Substitutions in a minibinder designed against SctO

The target was SctO, the stalk subunit of a type III secretion system from Desulfocurvus, and the binder was a 64-residue miniprotein.

Target sequence, possibly one domain of the protein: MSYPLAVLLRVRTLRQDKALAALAAAEARLAEARRELREARRRHEEFLVWLAEEEERRYAAIMGRDMTLDDVDEFKRGLCAIRGREAAFLEGILRARKHVEDCEQAMARARARLLEAQRATLKIEEHRSRWQVLAHKEAERKEEVELEDFTPAPFQGLALQEARP

Starting binder sequence: MVKITAEDAELLRRVFDGDPDEAVAYLERAIAEAAENGDGEGLEERLELYQLFLEMVEERRAAR

A model of the two together, with the target as the first chain:
Amino acid sequence: MSYPLAVLLRVRTLRQDKALAALAAAEARLAEARRELREARRRHEEFLVWLAEEEERRYAAIMGRDMTLDDVDEFKRGLCAIRGREAAFLEGILRARKHVEDCEQAMARARARLLEAQRATLKIEEHRSRWQVLAHKEAERKEEVELEDFTPAPFQGLALQEARP
Amino acid sequence: MVKITAEDAELLRRVFDGDPDEAVAYLERAIAEAAENGDGEGLEERLELYQLFLEMVEERRAAR
């Protein structure tokens, strides 16, 4: 006798395996997103170190120089220009933080889907366990009746199919 | 044309990076000090430089 929901159990098991693989993939994407955020922060910090050093070099370069007012204004514009480069690094950090948040949400959804798939599989496994107990008891009862009756009737096909009462 | 001293460079840093109100106070003292201790030659150019610094600070103040 075969379990009547065996195909459904196979489908549920396959879906659970796919959900587990999807969670692993989401975890890997989150780890990569976090690495990208750390890298964006590192590049910004390196820029800030370079900026401080470059500003010091520029102030040192004007000491002892004869400068017009136009020369001083050009110096100001030069400092503003290199300081303005920070915006690109800050934007890069903001994009990387958003990406981490998106990956965290995707992982949370994948975990929820795995839990649902696990519950669905468990329900069918419990049903199969109950069915197997009942099928075993029915087979034992039929065997006892056949032996008590001592009937010579052929019994060789019975395990493959039964009529439903 | 003005020769940039270490004091001028420090003043310029205050103009760019310091609190605008403190930078104005510092500049007003520098102007008064230059006017009191001026040697005549180059004084007018130095006061023009400090006036430019004041304009730069006012730009920062207005942008806030």
């Amino acid at each position: 006798m075969s379990y009547p929901l065996a195909v459904l159990l196979r489908v549920r098991t396959l879906r659970q395996d796919k959900a587990l693989a999807a969670l692993a993939a989401a975890e890997a994407r989150l780890a990569e997103a976090r690495r990208e955020l750390r890298e964006a922060r590192r590049r910004h910090e390196e820029f800030l170190v370079w900026l401080a050093e470059e500003e010091e070099r520029r102030y040192a370069a004007i000491m002892g120089r004869d400068m017009t007012l136009d020369d001083v204004d050009e110096f100001k514009r030069g400092l503003c220009a290199i300081r303005g480069r920070e915006a690109a690094f800050l934007e890069g950090i903001l994009r990387a933080r958003k990406h981490v948040e998106d990956c965290e949400q995707a992982m949370a959804r994948a975990r929820a889907r795995l839990l649902e798939a696990q519950r669905a599989t468990l329900k069918i496994e419990e049903h199969r366990s109950r069915w197997q107990v009942l099928a075993h008891k029915e087979a034992e009862r039929k065997e006892e009746v056949e032996l008590e009756d001592f009937t010579p009737a052929p019994f060789q096909g019975l395990a493959l199919q039964e009529a439903r009462p | 044309m003005v020769k940039i001293t270490a004091e001028d460079a420090e003043l310029l840093r205050r103009v760019f990076d310091g609190d605008p109100d403190e930078a104005v106070a510092y500049l007003e003292r520098a102007i008064a000090e230059a006017a009191e201790n001026g040697d005549g030659e180059g004084l007018e150019e130095r006061l023009e430089l400090y006036q430019l610094f004041l304009e730069m600070v006012e730009e920062r103040r207005a942008a806030r």

The site examined ran from Glu55 to Arg83 of the target and comprised two helical stretches joined by a loop residue, Met63, and a short strand, Gly64 to Thr68. All structures and binding effects described here were computed, and however plausible, none was measured. Each step altered the working design, meaning the best binder up to that point. The starting binder could not be placed on the target with confidence.

Step 1. p.Leu12Thr gave a poorer predicted binder. The substitution put a small polar side chain in the binder's first helix, where threonine is generally less favorable than leucine. Neither version had a reliable pose, so contacts could not explain the decline. Leu12 was kept.

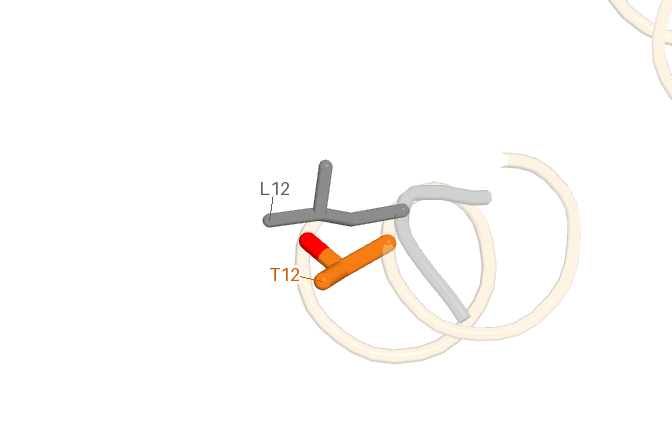
Close-up of p.Leu12Thr with the earlier binder laid onto the new pose and the old side chain in gray, the new in orange; no target residue (otherwise blue) is near enough to be drawn. Dashes in these pictures mark polar contacts in a single prediction; the text counts only contacts that most of the models share.

Step 2. p.Ala9Val was predicted to bind better. The binder now took up a defined position, with Val9 in its first helix resting against target Tyr59, Ile62 and Met63. The two extra methyl groups of valine probably filled space on this hydrophobic patch that alanine could not reach. This variant became the working design.

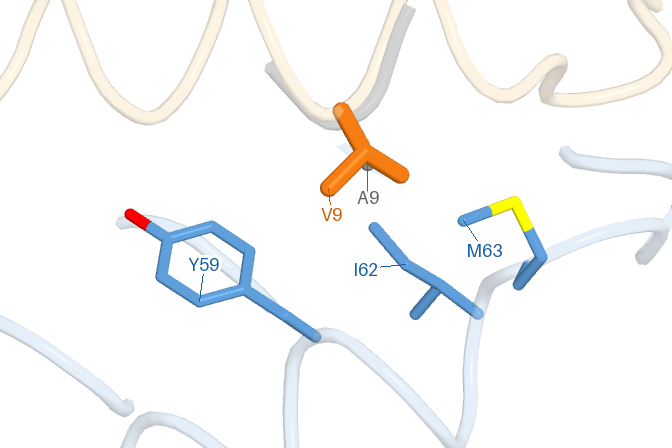
Close-up of p.Ala9Val with target Tyr59, Ile62 and Met63.

Step 3. p.Val2Ile + p.Ile4Met + p.Arg13Ala was far inferior by the score. In the working design, binder strand residues Val2 and Ile4 made backbone hydrogen bonds to the target strand, the former with Met67 and the latter with Gly64 and Arg65. Binder Arg13 formed a salt bridge with target Glu56 and lay against Tyr59. The variant had no dependable pose and was dropped. Alanine could replace neither role of Arg13, a plausible cause, although the three effects were not separated.

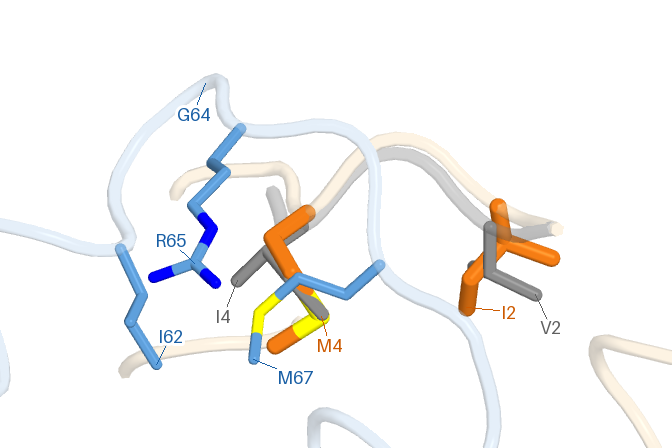
Close-up of p.Ile4Met and p.Val2Ile with target Ile62, Gly64, Arg65 and Met67.

Step 4. p.Ile4Arg was predicted to destabilize the complex severely. Besides its backbone hydrogen bonds, binder Ile4 had packed against target Ile62 and Met67, and with arginine the binding position became uncertain. A charged group was presumably a poor match for these two nonpolar neighbors. The working design stood.

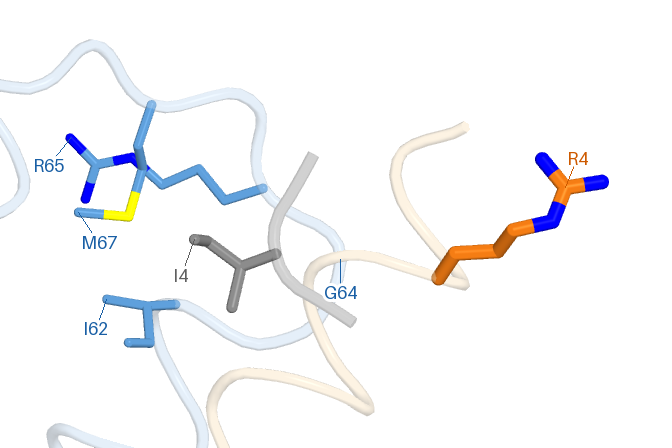
Close-up of p.Ile4Arg, laid onto the earlier design's pose, with target Ile62, Gly64, Arg65 and Met67.

Step 5. p.Met1Leu + p.Ala6Trp + p.Leu12Phe was predicted to be very harmful. Binder Met1 had lain against target Asp66 and Met67, and Ala6 against Met63, while Leu12 only grazed Tyr59, Ile62 and Phe75. The variant could not be positioned reliably and was discarded. Two new aromatic rings in the first helix may have crowded the interface, but no single substitution could be blamed.

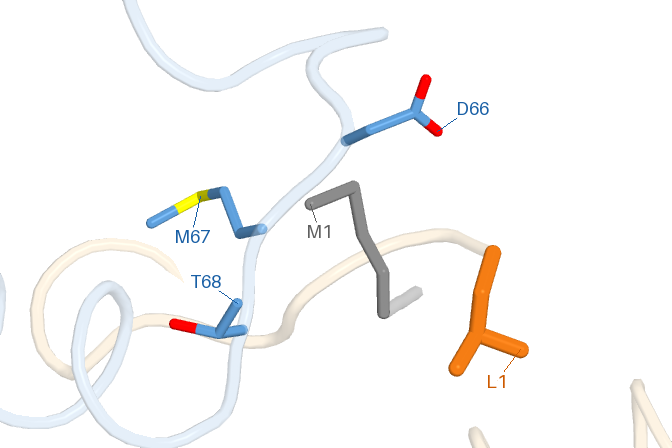
Close-up of p.Met1Leu, laid onto the earlier design's pose, with target Asp66, Met67 and Thr68.

Step 6. p.Val2Leu + p.Val9Ala produced a much poorer predicted binder. No trustworthy pose remained to support binder residue 2's backbone bond to target Met67, or residue 9's packing on Tyr59, Ile62 and Met63. Undoing step 2 was a likely contributor, and the effect of Leu2 alone remained unknown. Both valines were retained.

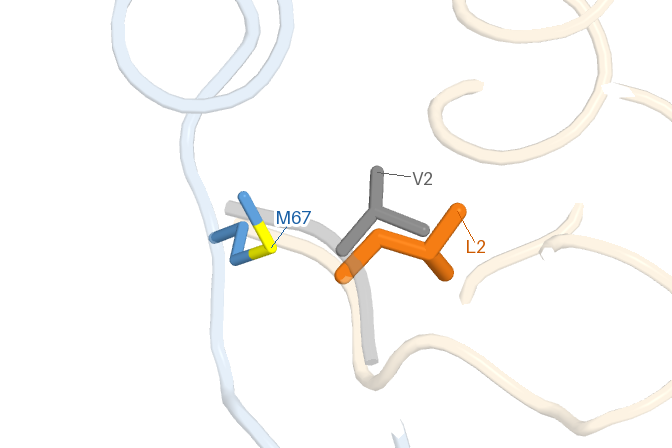
Close-up of p.Val2Leu with target Met67.

Step 7. p.Met1Ser + p.Ile4Met was predicted to stabilize the complex. At the binder's N terminus, Ser1 kept the contacts with target Asp66 and Met67 and added Thr68. Met4 preserved isoleucine's packing and backbone bonds, as suited a flexible nonpolar side chain. Farther away, binder Leu12 settled against target Tyr59, Phe16 against Phe75 and Met56 against Val72, while Leu49 left Val72. The binder appeared to have seated itself somewhat differently, though neither substitution could be credited alone. Both were carried forward, and their success suggested that Met4 by itself had not caused the decline in step 3.

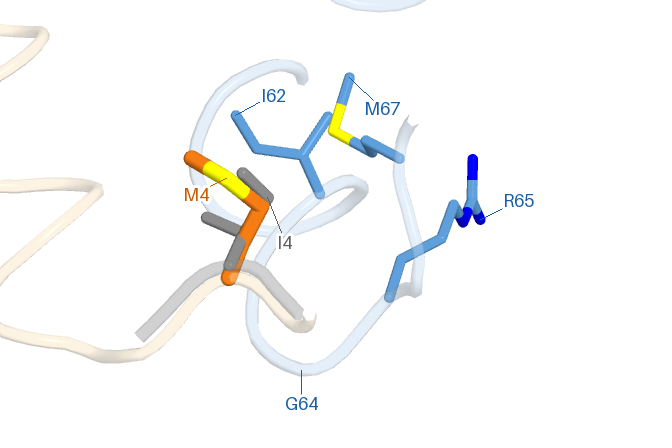
Close-up of p.Ile4Met with target Ile62, Gly64, Arg65 and Met67.

Step 8. p.Lys3Arg + p.Val9Ala was predicted to bind worse. Binder Arg3 kept lysine's contact with target Gly64, hydrogen-bonded to its backbone and gained a salt bridge with Asp66. Ala9, however, reached only Met63 and no longer Tyr59 or Ile62. Binder Ala6 also parted from target Met63, and binder Met56 from Val72. The new polar bonds apparently did not make up for the lost hydrophobic packing, and the pair was rejected.

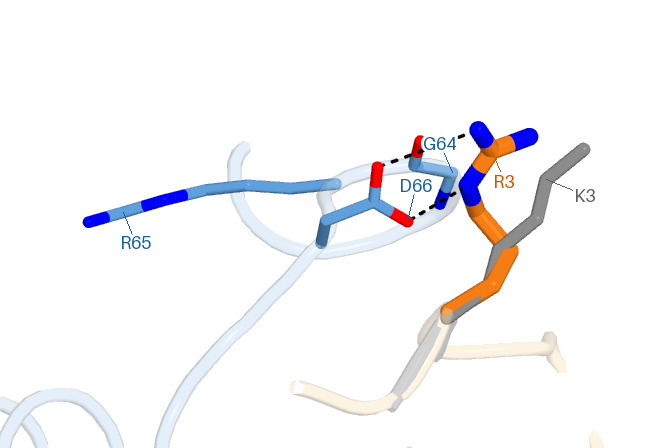
Close-up of p.Lys3Arg with target Gly64, Arg65 and Asp66.

Step 9. With p.Met4Ala + p.Glu48Asp, the design was markedly inferior by the score. Binder Ala4 maintained the backbone bonds and touched target Met67 but fell short of Ile62. In the binder's third helix, residue 48 only brushed target Leu69 in either form, while Leu49 lost Leu69 and Phe53 gained Val72. The shortened side chain at position 4 was the more evident defect, although aspartate could also have weakened the helix. Neither substitution was adopted.

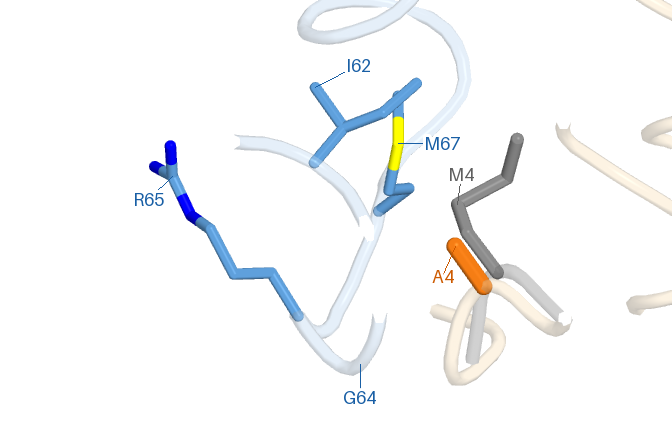
Close-up of p.Met4Ala with target Ile62, Gly64, Arg65 and Met67.

Step 10. p.Ser1Met + p.Phe16Leu was predicted to be harmless but no improvement. Binder Met1 gave up target Thr68. Leu16, at the far end of the first helix, held on to target Phe75 and Lys76 but lost Leu79, and binder Leu49 regained Val72. An aromatic ring therefore seemed dispensable at position 16, though opposing effects might have canceled. The working design was unchanged.

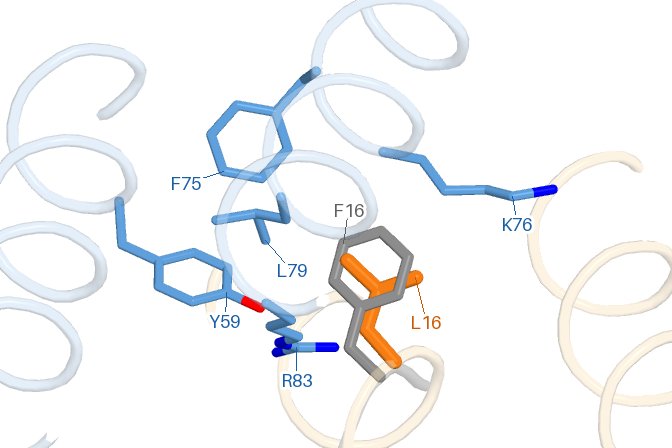
Close-up of p.Phe16Leu with target Tyr59, Phe75, Lys76, Leu79 and Arg83.

Step 11. p.Ser1Met + p.Asp17Thr made a poorer predicted binder. Binder Met1 again lacked the contact with target Thr68. Binder Asp17 had formed a salt bridge with target Arg83 while lying near the like-charged Glu55. Thr17 removed that repulsion but merely rested against Arg83. Binder Phe16 lost target Phe75 and gained Arg83, and Leu49 picked up Val72. Leaving Arg83 without a polar bond from position 17 may have been costly, as may the loss of Phe75. The variant was set aside.

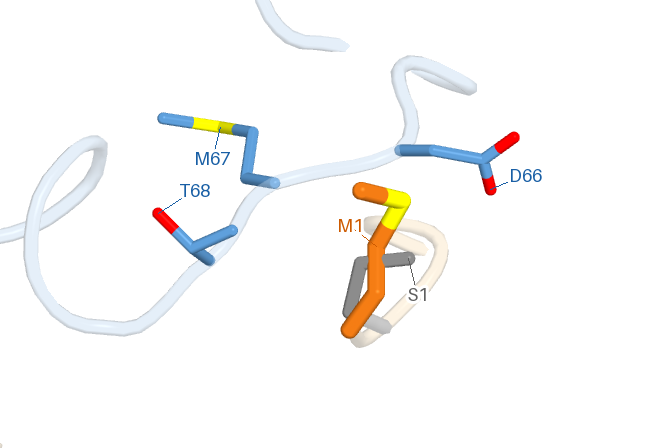
Close-up of p.Ser1Met with target Asp66, Met67 and Thr68.

Step 12. p.Leu52Phe was predicted to bind about equally well. In the binder's third helix, the ring preserved leucine's contacts with target Leu69 and Val72 and extended to Asp73, but binder Met56 lost Val72. The added bulk seemed to redistribute packing without improving it, so Leu52 stayed.

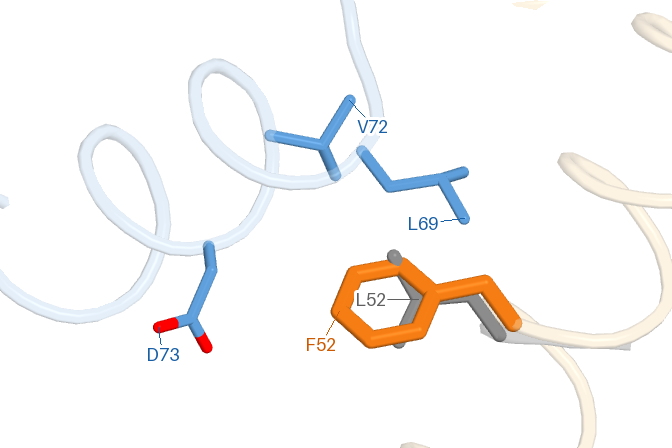
Close-up of p.Leu52Phe with target Leu69, Val72 and Asp73.

Step 13. p.Phe16Leu + p.Asp17Ser + p.Met56Phe was superior by the score. Binder Leu16 lost target Leu79 but kept Phe75 and Lys76, and its backbone accepted a hydrogen bond from Arg83. Ser17 also hydrogen-bonded to Arg83, replacing the salt bridge without placing a negative charge near target Glu55. Binder Phe56 covered target Val72 and Lys76 as methionine had, perhaps more snugly with its broad ring. Binder Leu49 regained Val72, and Ser1 lost Asp66. The gain could not be divided among the substitutions, and all three entered the working design.

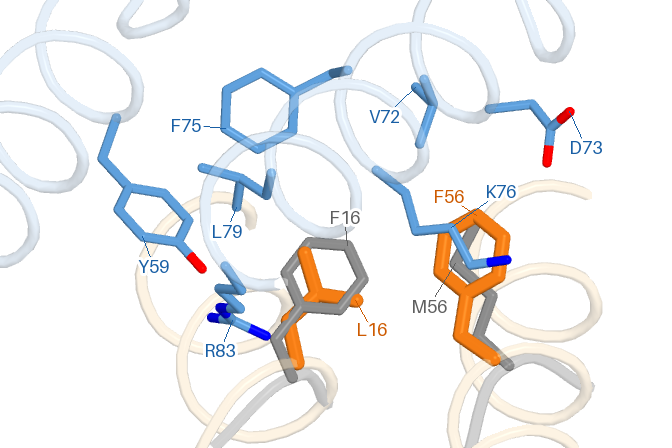
Close-up of p.Phe16Leu and p.Met56Phe with target Tyr59, Val72, Asp73, Phe75, Lys76, Leu79 and Arg83.

Step 14. p.Lys3Arg was predicted to be neutral. Either side chain on the binder strand lay against target Gly64, and the salt bridge with Asp66 seen in step 8 did not recur. This result pointed further toward p.Val9Ala as the liability in that step, albeit in a different background. Lys3 was kept.

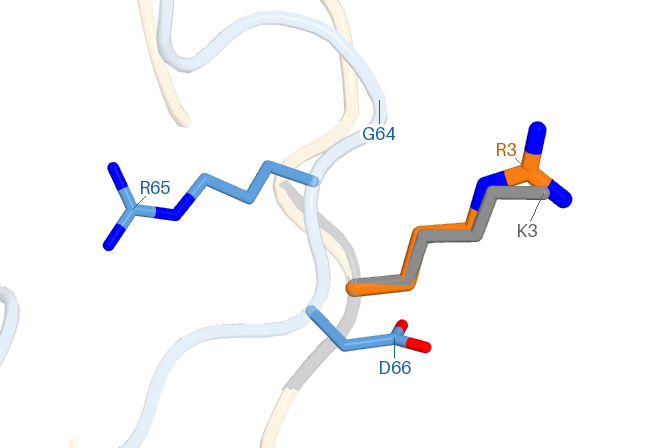
Close-up of p.Lys3Arg with target Gly64, Arg65 and Asp66.

Step 15. p.Asn37Arg was neither superior nor inferior by the score. The position lay in the binder's second helix and made no consistent contact with the target before or after, so the added charge presumably had no partner there. It was not retained.

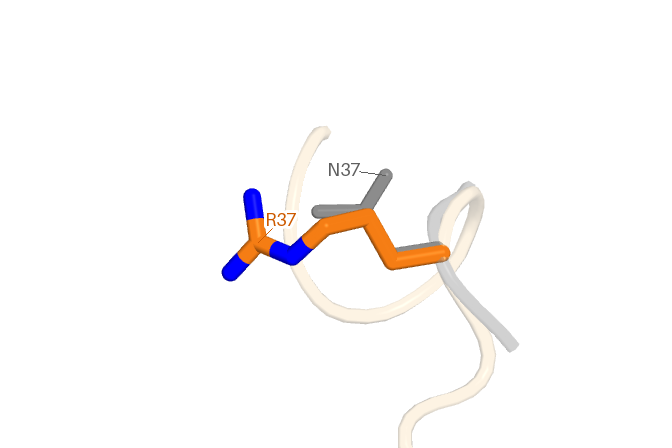
Close-up of p.Asn37Arg, with no target residue near enough to be drawn.

Step 16. p.Lys3Arg + p.Ala6Arg + p.Glu44Arg left predicted binding essentially unchanged. Binder residue 3 still touched target Gly64, residue 6 still touched Met63, and residue 44 in the third helix remained without a lasting partner. Position 6 thus accommodated a long side chain, perhaps because arginine could bend toward solvent. The added positive charge brought no evident benefit, and the working design stood.

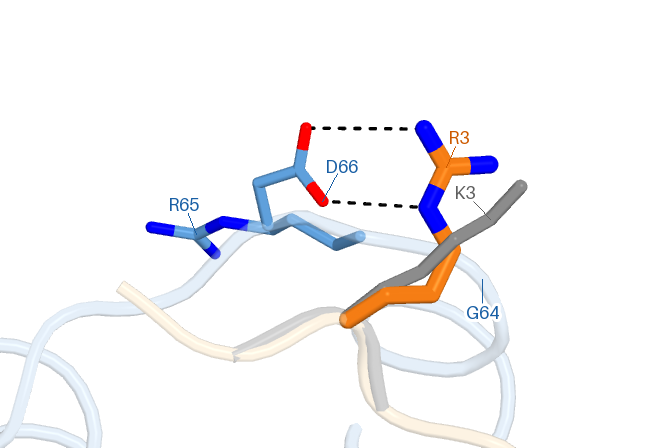
Close-up of p.Lys3Arg with target Gly64, Arg65 and Asp66.

Step 17. p.Ser1Asn + p.Arg13Tyr + p.Ser17Trp was predicted to be harmful. Binder Asn1 kept target Met67 but lost Thr68. Tyr13 still lay against target Tyr59 but could not form the salt bridge with Glu56. Trp17 hydrogen-bonded to target Tyr59 and packed against Leu79 and Arg83, yet both earlier hydrogen bonds to Arg83 disappeared. Binder Leu12 also left Tyr59, and Leu16 left Phe75. The large rings probably disturbed more than they added, though individual effects were unresolved, and the variant was rejected.

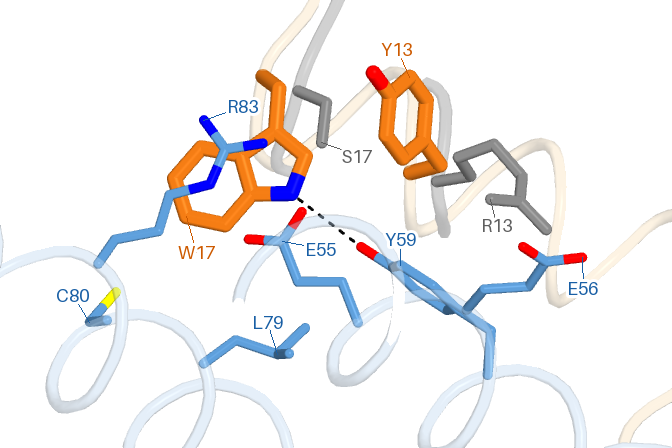
Close-up of p.Ser17Trp and p.Arg13Tyr with target Glu55, Glu56, Tyr59, Leu79, Cys80 and Arg83.

Step 18. p.Glu48Ala gave an equivalent predicted binder and was not adopted. Both side chains made only glancing contact with target Leu69. The binder's glutamate therefore seemed to contribute little, which strengthened the suspicion that p.Met4Ala had driven the decline in step 9.

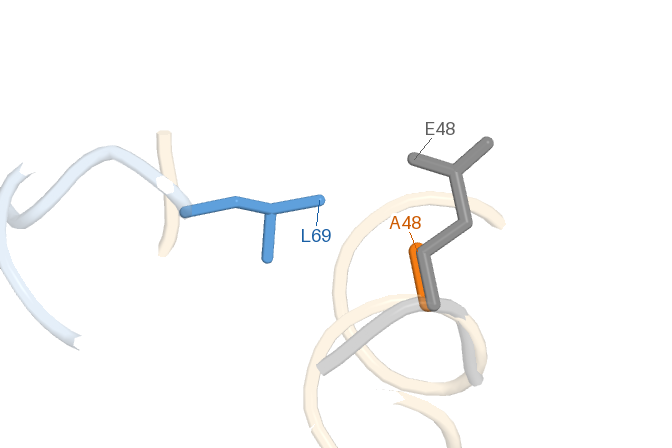
Close-up of p.Glu48Ala with target Leu69.

The best design overall was that of step 13, carrying p.Met1Ser + p.Ile4Met + p.Ala9Val + p.Phe16Leu + p.Asp17Ser + p.Met56Phe. It was predicted to bind far better than the starting binder, and its interface was modelled with confidence.

Final binder sequence: SVKMTAEDVELLRRVLSGDPDEAVAYLERAIAEAAENGDGEGLEERLELYQLFLEFVEERRAAR

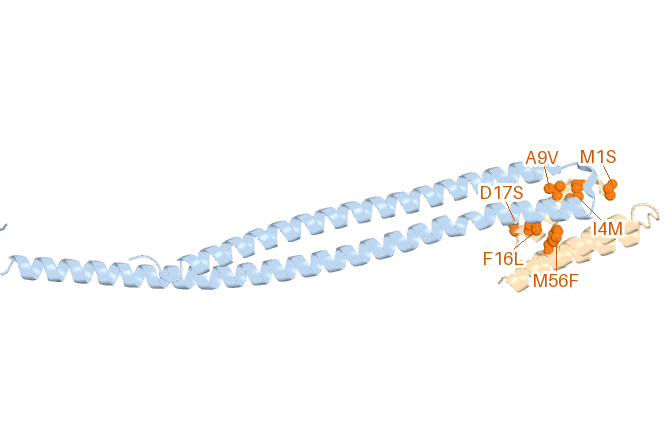
The whole final complex, with the target in pale blue, the binder in pale orange and the side chains that differ from the start as orange spheres.

Taken together, the predictions favored a binder that paired a short strand with the target's strand and covered the adjoining nonpolar surfaces with two helices. Binder positions 2 and 4 supplied the backbone bonds, and position 4 was best served by a sizable hydrophobic side chain, methionine or isoleucine, reaching target Ile62 and Met67. Valine at binder position 9, against target Tyr59, Ile62 and Met63, was the only improvement traced to a single substitution. Binder Leu12 and Leu16 continued this surface onto target Phe75, while Leu49, Leu52 and Phe56 together covered target Leu69, Val72 and Lys76.

Around that packing, the favored design had well-matched polar partners: binder Arg13 for target Glu56, a small hydrogen-bonding Ser17 for Arg83, and Glu59 in a salt bridge with Lys76. The substitutions tried at binder positions 3, 37, 44, 48 and 52 offered no predicted gain. The predictions argued against arginine at position 4 and alanine at position 9. On the weaker evidence of combined substitutions, they also argued against alanine at position 4, removal of Arg13, and new bulky rings at positions 6, 12 and 17.